Tuning an antibody Fv against a bacterial DUF4911 domain-containing protein

Target, a bacterial DUF4911 domain-containing protein: MVPTEKTKKFLLNKEGIGFFKAILESYEDVGVFSVLDGKKGLIEVIYPGCFEKDLLAIIDDMGRYALVFKEVDGD

Starting Fv: VH: QVQLQQSGTELMRPGASVKISCKAFGYTSEPEEINWMKQRPGQGLDWIGYIFLDFDLKTNNRKFKGKATLTVDRSSSTAYMELSSLTSEDSAVYYCARMALYDLYFDYWGQGTLVTVSA VL: DIVLTQSPTYLAVSLGQRATISCRASESVIKYGNDFLHWYQQKPGQPPKLLIYRASNLASGIPARFSGSGSRTDFTLTINPVETDDVATYYCQQSARDPITFGSGTKLEIK

A model of the two together, with the target as the first chain:
């Protein structure tokens, strides 16, 4: 099955961007993200569609580290 | 200290359009997401949608697609909502409110704008 | 859409007694480990005022006689003791999933 790339945009507290980057990188195949606006905490995650559940579980788990996210609609 | 100031009462005829404003005052380092709500007399609140003052991002409740158009003037920190093809069903108080990131409640509300559409 | 059902629609309570208002969500309002269910008070001619955020957290400047409880789909706002200043309409609101929705409201009166 060929994975389809998907994109989601999030706001998170800007102080947490580096921590989330490190966490996401520890799951090497789940996805990559780019910072769209570092001062305001806007990021974009690009990921294979088959890993969407894993990505959302990682994000959900970040509440343990006081990181909070808001998924936002984009383009 | 954040404040939201809305434009004044609008008396409108059926079929017209009206554009109401919500000007944000006060410095904030966080993104400003301005939400719009409709409240008919003696009724509850309907969420219309949001627009950011900081980003090119917005969303409408599908109930209001084609009825409400959200825009922003970033230079003046002012959000706008335009209501088109007015009917008596559009008579309501309209509120703008800022979403508190990241608790996701509405922490600051405008004073409300009464729109009355004659029958 | 997540439907928020409040009960009762009208509530009359004696001064000094306890008022209890229920909000039931048609789907869970838990996101990222938190309940995104909030309570507001609205007096005539005024915008809503936040009382409780994320189910149980008391908002700044709100008296401790207001409290919230519940999780996932079932939530309660408690006012104890009720004072004359509490005559208002109370709304729950969820922000777990778009579209944001409000409960139909509970009007509190002093009997």
């Amino acid at each position: 099955m060929v994975p389809t790339e998907k994109t989601k945009k999030f706001l998170l507290n800007k102080e947490g961007i580096g921590f989330f980057k490190a966490i996401l990188e520890s799951y090497e195949d789940v996805g990559v993200f780019s910072v769209l606006d570092g001062k305001k905490g806007l990021i974009e995650v690009i990921y294979p569609g088959c890993f969407e559940k894993d990505l959302l579980a990682i994000i959900d788990d970040m509440g343990r580290y006081a990181l909070v996210f808001k998924e936002v609609d984009g383009d | 200290q954040v404040q939201l100031q809305q434009s004044g009462t609008e008396l409108m005829r059926p079929g017209a359009s009206v554009k109401i404003s919500c000007k944000a005052f006060g410095y904030t380092s966080e993104p400003e997401e301005i939400n719009w709500m409709k409240q008919r007399p003696g009724q509850g609140l309907d969420w219309i949608g949001y627009i950011f003052l900081d980003f090119d991002l917005k969303t409408n409740n599908r109930k209001f697609k084609g009825k409400a158009t959200l825009t922003v003037d970033r230079s003046s920190s002012t959000a706008y909502m335009e209501l088109s093809s007015l009917t008596s069903e559009d008579s309501a108080v309209y509120y703008c409110a800022r979403m508190a990131l990241y608790d996701l409640y509405f922490d600051y509300w405008g004073q409300g704008t009464l729109v009355t559409v004659s029958a | 859409d997540i439907v928020l059902t409040q009960s009762p629609t009208y509530l009359a309570v004696s001064l000094g007694q306890r008022a209890t208002i229920s909000c039931r969500a048609s789907e869970s309002v838990i996101k990222y480990g938190n309940d995104f269910l909030h309570w507001y008070q609205q007096k005539p001619g005024q915008p809503p005022k936040l009382l409780i955020y994320r189910a149980s957290n008391l908002a700044s400047g709100i008296p401790a006689r207001f409290s919230g409880s519940g999780s996932r789909t079932d939530f309660t706002l408690t006012i104890n003791p009720v004072e004359t200043d509490d005559v208002a309409t109370y709304y729950c609101q969820q922000s777990a999933r778009d579209p944001i929705t409000f409960g139909s409201g509970t009007k509190l009166e002093i009997k």

Residues are numbered sequentially along each chain. All structures and binding effects were computed, not measured.

In the starting model, the heavy chain covered the target's hydrophobic L11, L42 and V72 and formed salt bridges with its K40 and K70. The light-chain CDR-L1 loop met target I59, D60 and F69, where a helix lies beside a strand.

1. Heavy-chain F52W+L57V changed two CDR-H2 residues: F52 had rested on target L11 and V72, and L57 on target L42 and V72. The pair was predicted to be harmful relative to the starting design. The variant could not be placed reliably on the target, so no contacts explain the loss, and neither substitution can be singled out.

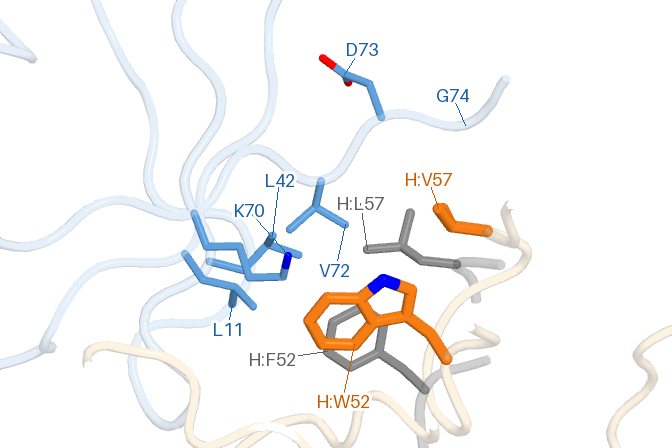
Heavy-chain F52W+L57V near target L11, L42 and V72, with old side chains gray, new ones orange and target residues blue. Each close-up shows one of several predicted models, with close polar atoms joined by dashes; only those that persist from model to model count as bonds in the text.

2. Light-chain G33F replaced a CDR-L1 glycine that only grazed target D60. It was predicted to be helpful and was carried forward. The new ring lay against target D61, G63 and R64, while light-chain Y32 and F36 gained contact with target V68. Covering helix surface that glycine left open probably contributed.

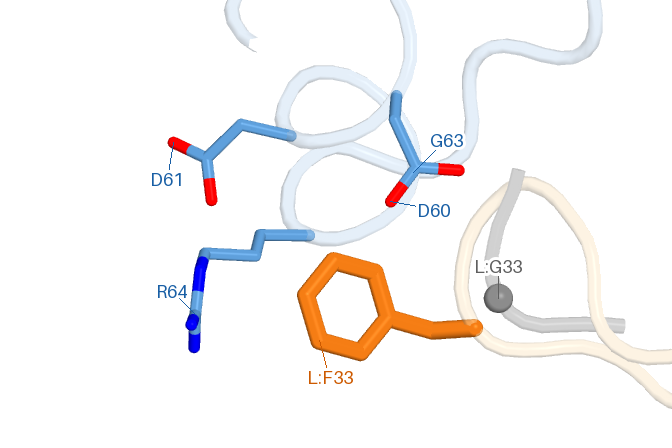
Light-chain G33F beside target D60, D61, G63 and R64.

3. Light-chain F36V shrank the CDR-L1 ring that now touched target V68. Against the best design so far, the prediction was harmful. No dependable model of the complex emerged, so a need for the ring's bulk remains a guess.

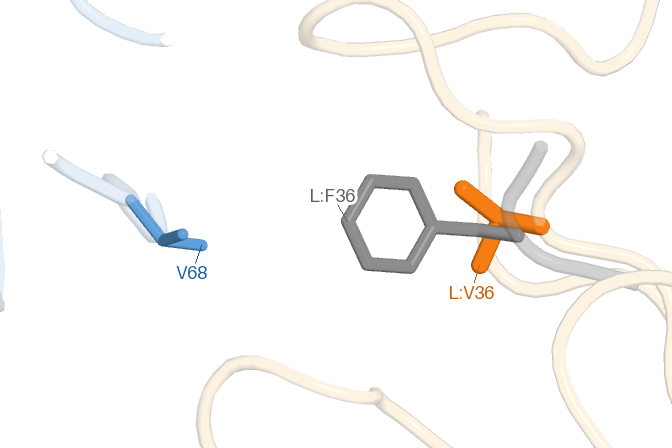
Light-chain F36V with target V68.

4. Light-chain Y32Q replaced a tyrosine that contacted target I59, D60, V68 and F69, with hydrogen bonds to D60 and the F69 backbone. Predicted to be helpful, it was kept. Glutamine retained those bonds and added others to the backbone of target I59 and L67, while light-chain K31 also bonded to the target F69 backbone. A slim amide, able to donate and accept hydrogen bonds, seemed to suit this exposed backbone better than a ring.

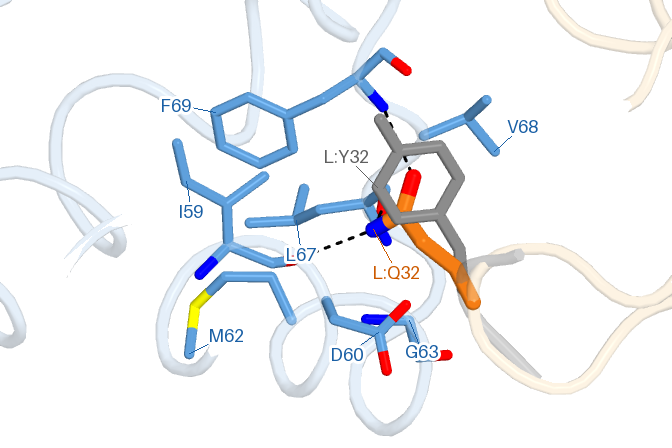
Light-chain Y32Q among target I59, D60, L67, V68 and F69.

5. Heavy-chain L101F enlarged a CDR-H3 residue that scarcely reached target L11 and K70. The substitution was predicted to be harmless but offered no gain and was not kept. Phenylalanine settled against target L11 and L12, but neighboring heavy-chain Y102 lost its contact and hydrogen bond with L12. The changes may have cancelled out.

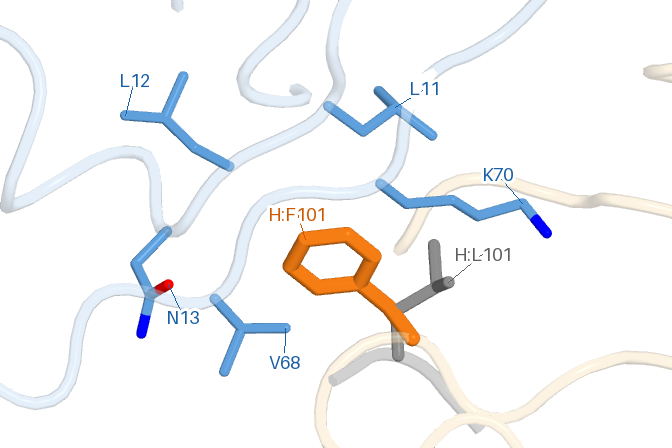
Heavy-chain L101F near target L11, L12 and K70.

6. Heavy-chain Y102E removed a CDR-H3 ring that spanned target L11, L12, N13 and V68 and bonded to the L12 backbone. It too came out harmless in the prediction, leaving the best design so far unchanged. Glutamate only skimmed target N13 and V68, although heavy-chain L104 picked up V68 and heavy-chain K58 bonded to target D75. The tyrosine apparently mattered less than its contacts suggested.

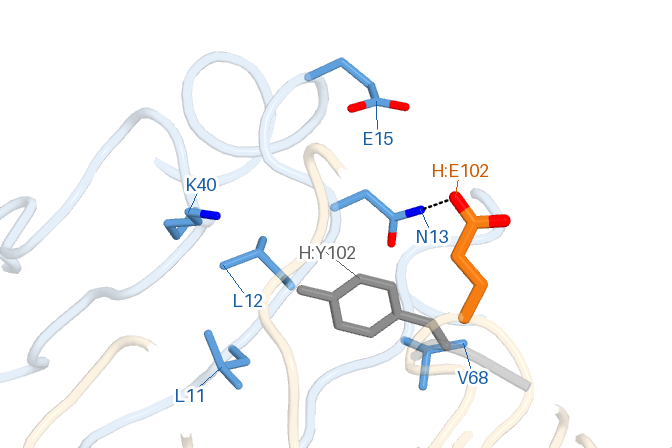
Heavy-chain Y102E near target L11, L12, N13 and V68.

7. Heavy-chain F55W enlarged a CDR-H2 ring seated among target L11, D37, K40 and L42. The predicted effect was helpful, and the substitution stayed. Tryptophan kept these neighbors and added a hydrogen bond to target D37. Its indole probably suited a hydrophobic patch with an acidic edge by offering both a broad face and an NH donor.

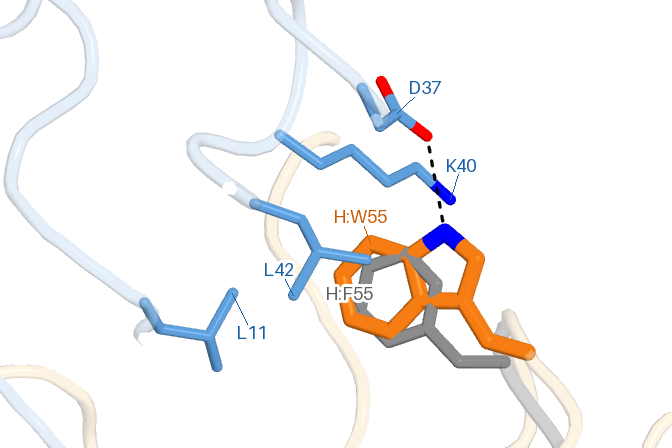
Heavy-chain F55W among target L11, D37, K40 and L42.

8. Heavy-chain E33Q + light-chain F33R altered a CDR-H1 glutamate salt-bridged to target K70 and the ring covering target D61, G63 and R64. Together they were predicted to be harmful. Glutamine lost the salt bridge, while arginine formed one with target D61 but sat near the positive R64. Lost attraction, new repulsion or both could have been responsible.

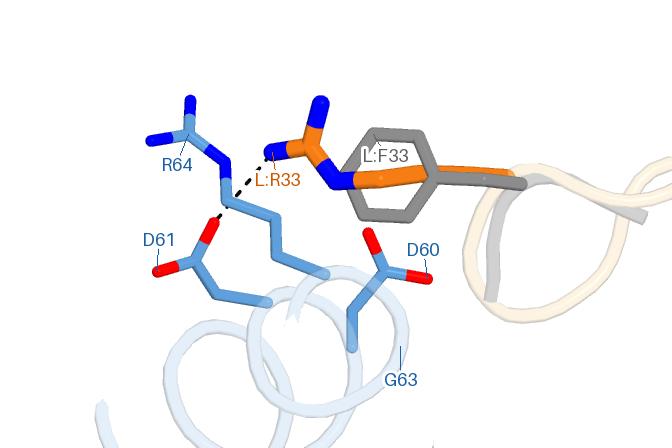
Light-chain F33R beside target D61, G63 and R64.

9. Heavy-chain S29T added a methyl group to a CDR-H1 residue in marginal contact with target K40. Predicted binding was essentially unchanged, and serine stayed. Threonine merely brushed target K39 and K40, probably too peripheral to matter.

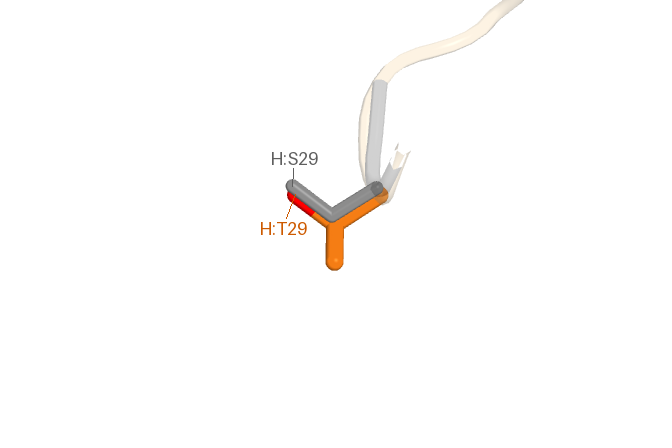
Heavy-chain S29T, with no target residue near enough to be drawn.

10. Heavy-chain K58N removed a CDR-H2 charge that hardly touched target D73. This variant was predicted to be harmless and was not adopted. Asparagine stayed at the fringe of target D73 and G74, suggesting that the lysine had contributed little.

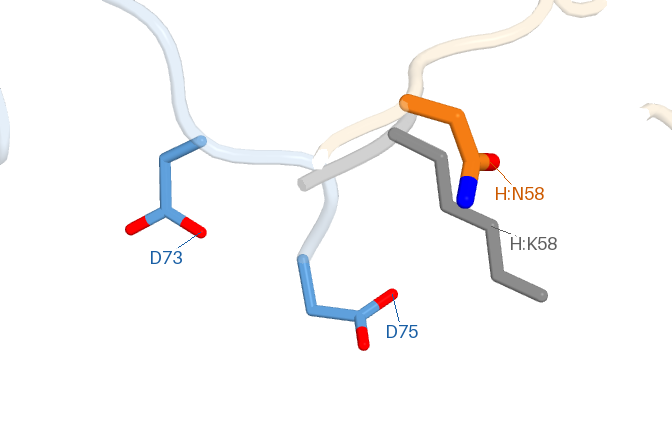
Heavy-chain K58N near target D73 and D75.

11. Heavy-chain E33S changed the salt-bridge partner of target K70, this time alone. It was predicted to be harmful. Serine made no lasting target contact, and although light-chain D98 paired with target K70 instead, this apparently could not replace the original bridge.

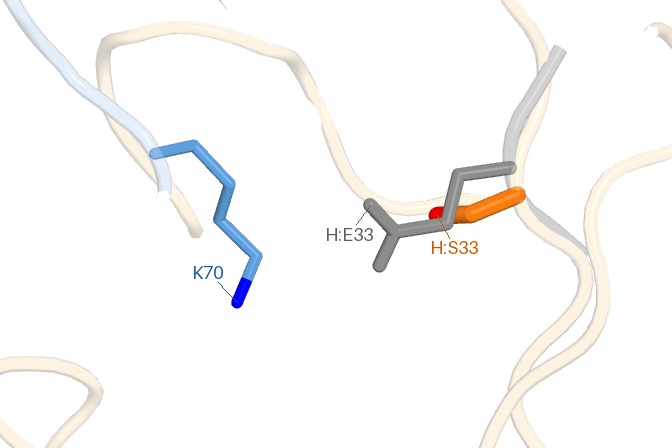
Heavy-chain E33S with target K70.

12. Heavy-chain W55V+L57V shortened the tryptophan amid target L11, D37, K40 and L42 and the leucine then lying along target K9, L42, D73 and G74. The pair was predicted to be very harmful. V55 retained only target K40, V57 touched only target V72, and heavy-chain P31 and Y102 both lost target L11. The small side chains probably left the patch underfilled, though their shares cannot be separated.

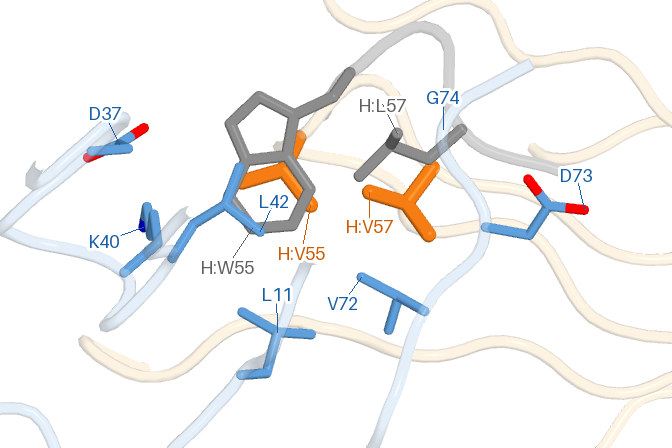
Heavy-chain W55V+L57V near target L11, D37, K40, L42 and V72.

13. Heavy-chain W55R replaced only the tryptophan, with its hydrogen bond to target D37 and its cover of L11, K40 and L42. The predicted harm was again large. Arginine formed a salt bridge with target D37 and touched L42, but it lost target L11, as did heavy-chain P31 and Y102. A charge pair seemed a poor exchange for an aromatic face.

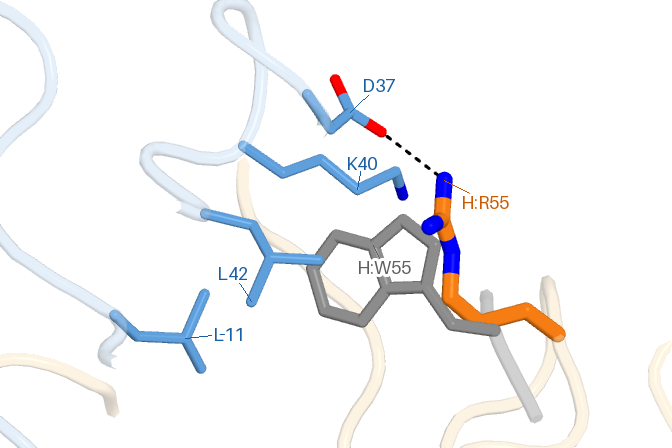
Heavy-chain W55R among target L11, D37, K40 and L42.

14. Heavy-chain T59N exchanged a CDR-H2 residue that lightly touched target D73. The prediction was neutral, so threonine remained. Asparagine had no persistent target contact, and there had probably been little to lose.

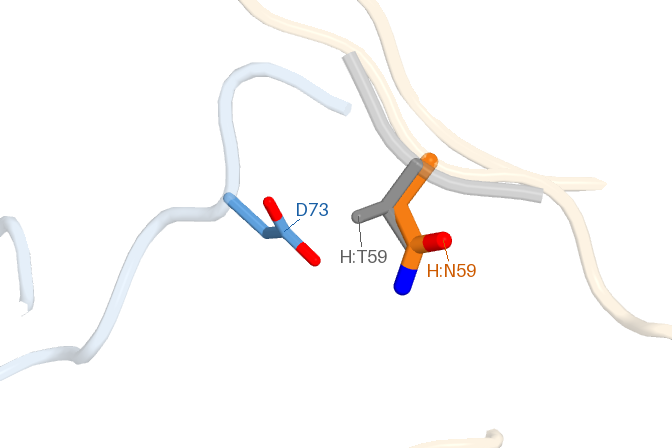
Heavy-chain T59N with target D73.

15. Heavy-chain P31R+K58F replaced a CDR-H1 proline resting on target L11 and K40 and the lysine at the edge of target D73. This combination was predicted to be harmful. Arginine kept target K40 but lost L11, while F58 touched target D75 and made a backbone hydrogen bond with D73. Heavy-chain Y50 and Y102 lost their bonds to the target backbone. Uncovering L11 may have hurt, but neither substitution was tested alone.

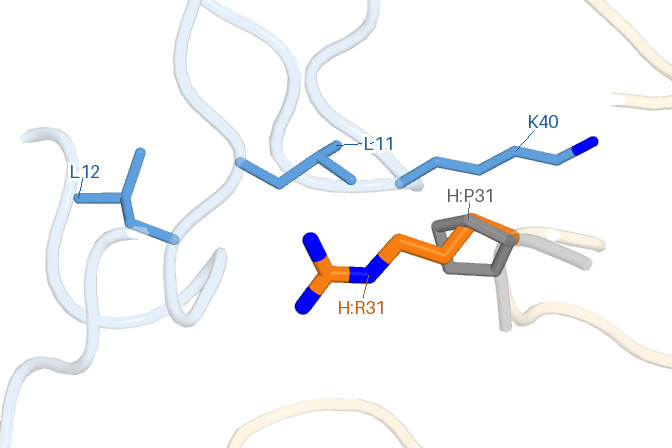
Heavy-chain P31R near target L11, L12 and K40.

16. Heavy-chain L101F+Y102E combined the substitutions of variants 5 and 6, replacing the leucine loosely near target L11 and K70 and the tyrosine across target L11, L12, N13 and V68. The pair was predicted to be helpful and was kept. F101 covered target L11, L12 and V68, while E102 hydrogen-bonded to target N13 despite the nearby negative E15. Phenylalanine plausibly took over the hydrophobic role once the neighboring ring was gone. However, the single substitutions had been tested before heavy-chain F55W was present.

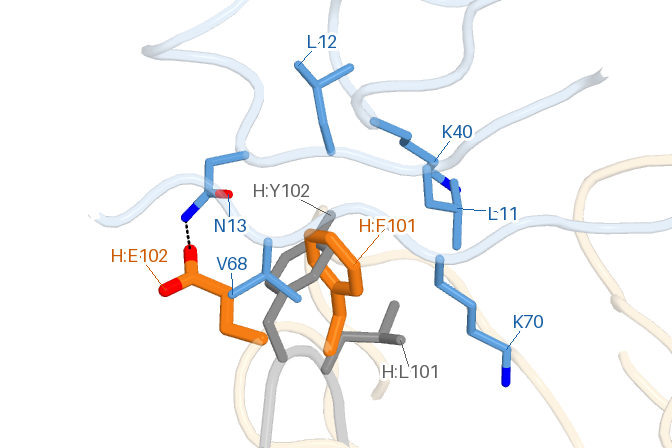
Heavy-chain L101F+Y102E near target L11, L12, N13 and V68.

The best design overall was variant 16, carrying heavy-chain F55W+L101F+Y102E and light-chain Y32Q+G33F. It was predicted to bind far better than the start, with moderate confidence in the modelled interface.

Final Fv: VH: QVQLQQSGTELMRPGASVKISCKAFGYTSEPEEINWMKQRPGQGLDWIGYIFLDWDLKTNNRKFKGKATLTVDRSSSTAYMELSSLTSEDSAVYYCARMAFEDLYFDYWGQGTLVTVSA VL: DIVLTQSPTYLAVSLGQRATISCRASESVIKQFNDFLHWYQQKPGQPPKLLIYRASNLASGIPARFSGSGSRTDFTLTINPVETDDVATYYCQQSARDPITFGSGTKLEIK

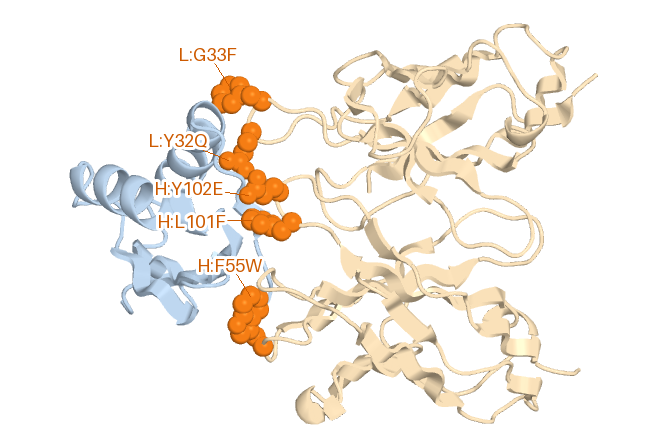
The whole final complex, with the target pale blue, the binder pale orange and side chains that differ from the start as orange spheres.

For this target, the predictions favor aromatic cover around L11: tryptophan at heavy-chain 55, which also bonds to target D37, and phenylalanine at heavy-chain 101 when paired with glutamate at 102. They favor glutamate at heavy-chain 33 facing target K70, glutamine at light-chain 32 to bond with exposed backbone, and phenylalanine at light-chain 33 against the helix. Light-chain F36 appears worth keeping, as do heavy-chain P31, F52 and L57, although those three were changed only in pairs.

The predictions argue against giving up the ring at heavy-chain 55 or the acid at heavy-chain 33, even when a new salt bridge appears. Single substitutions at the peripheral heavy-chain positions 29, 58 and 59 offered no predicted gain.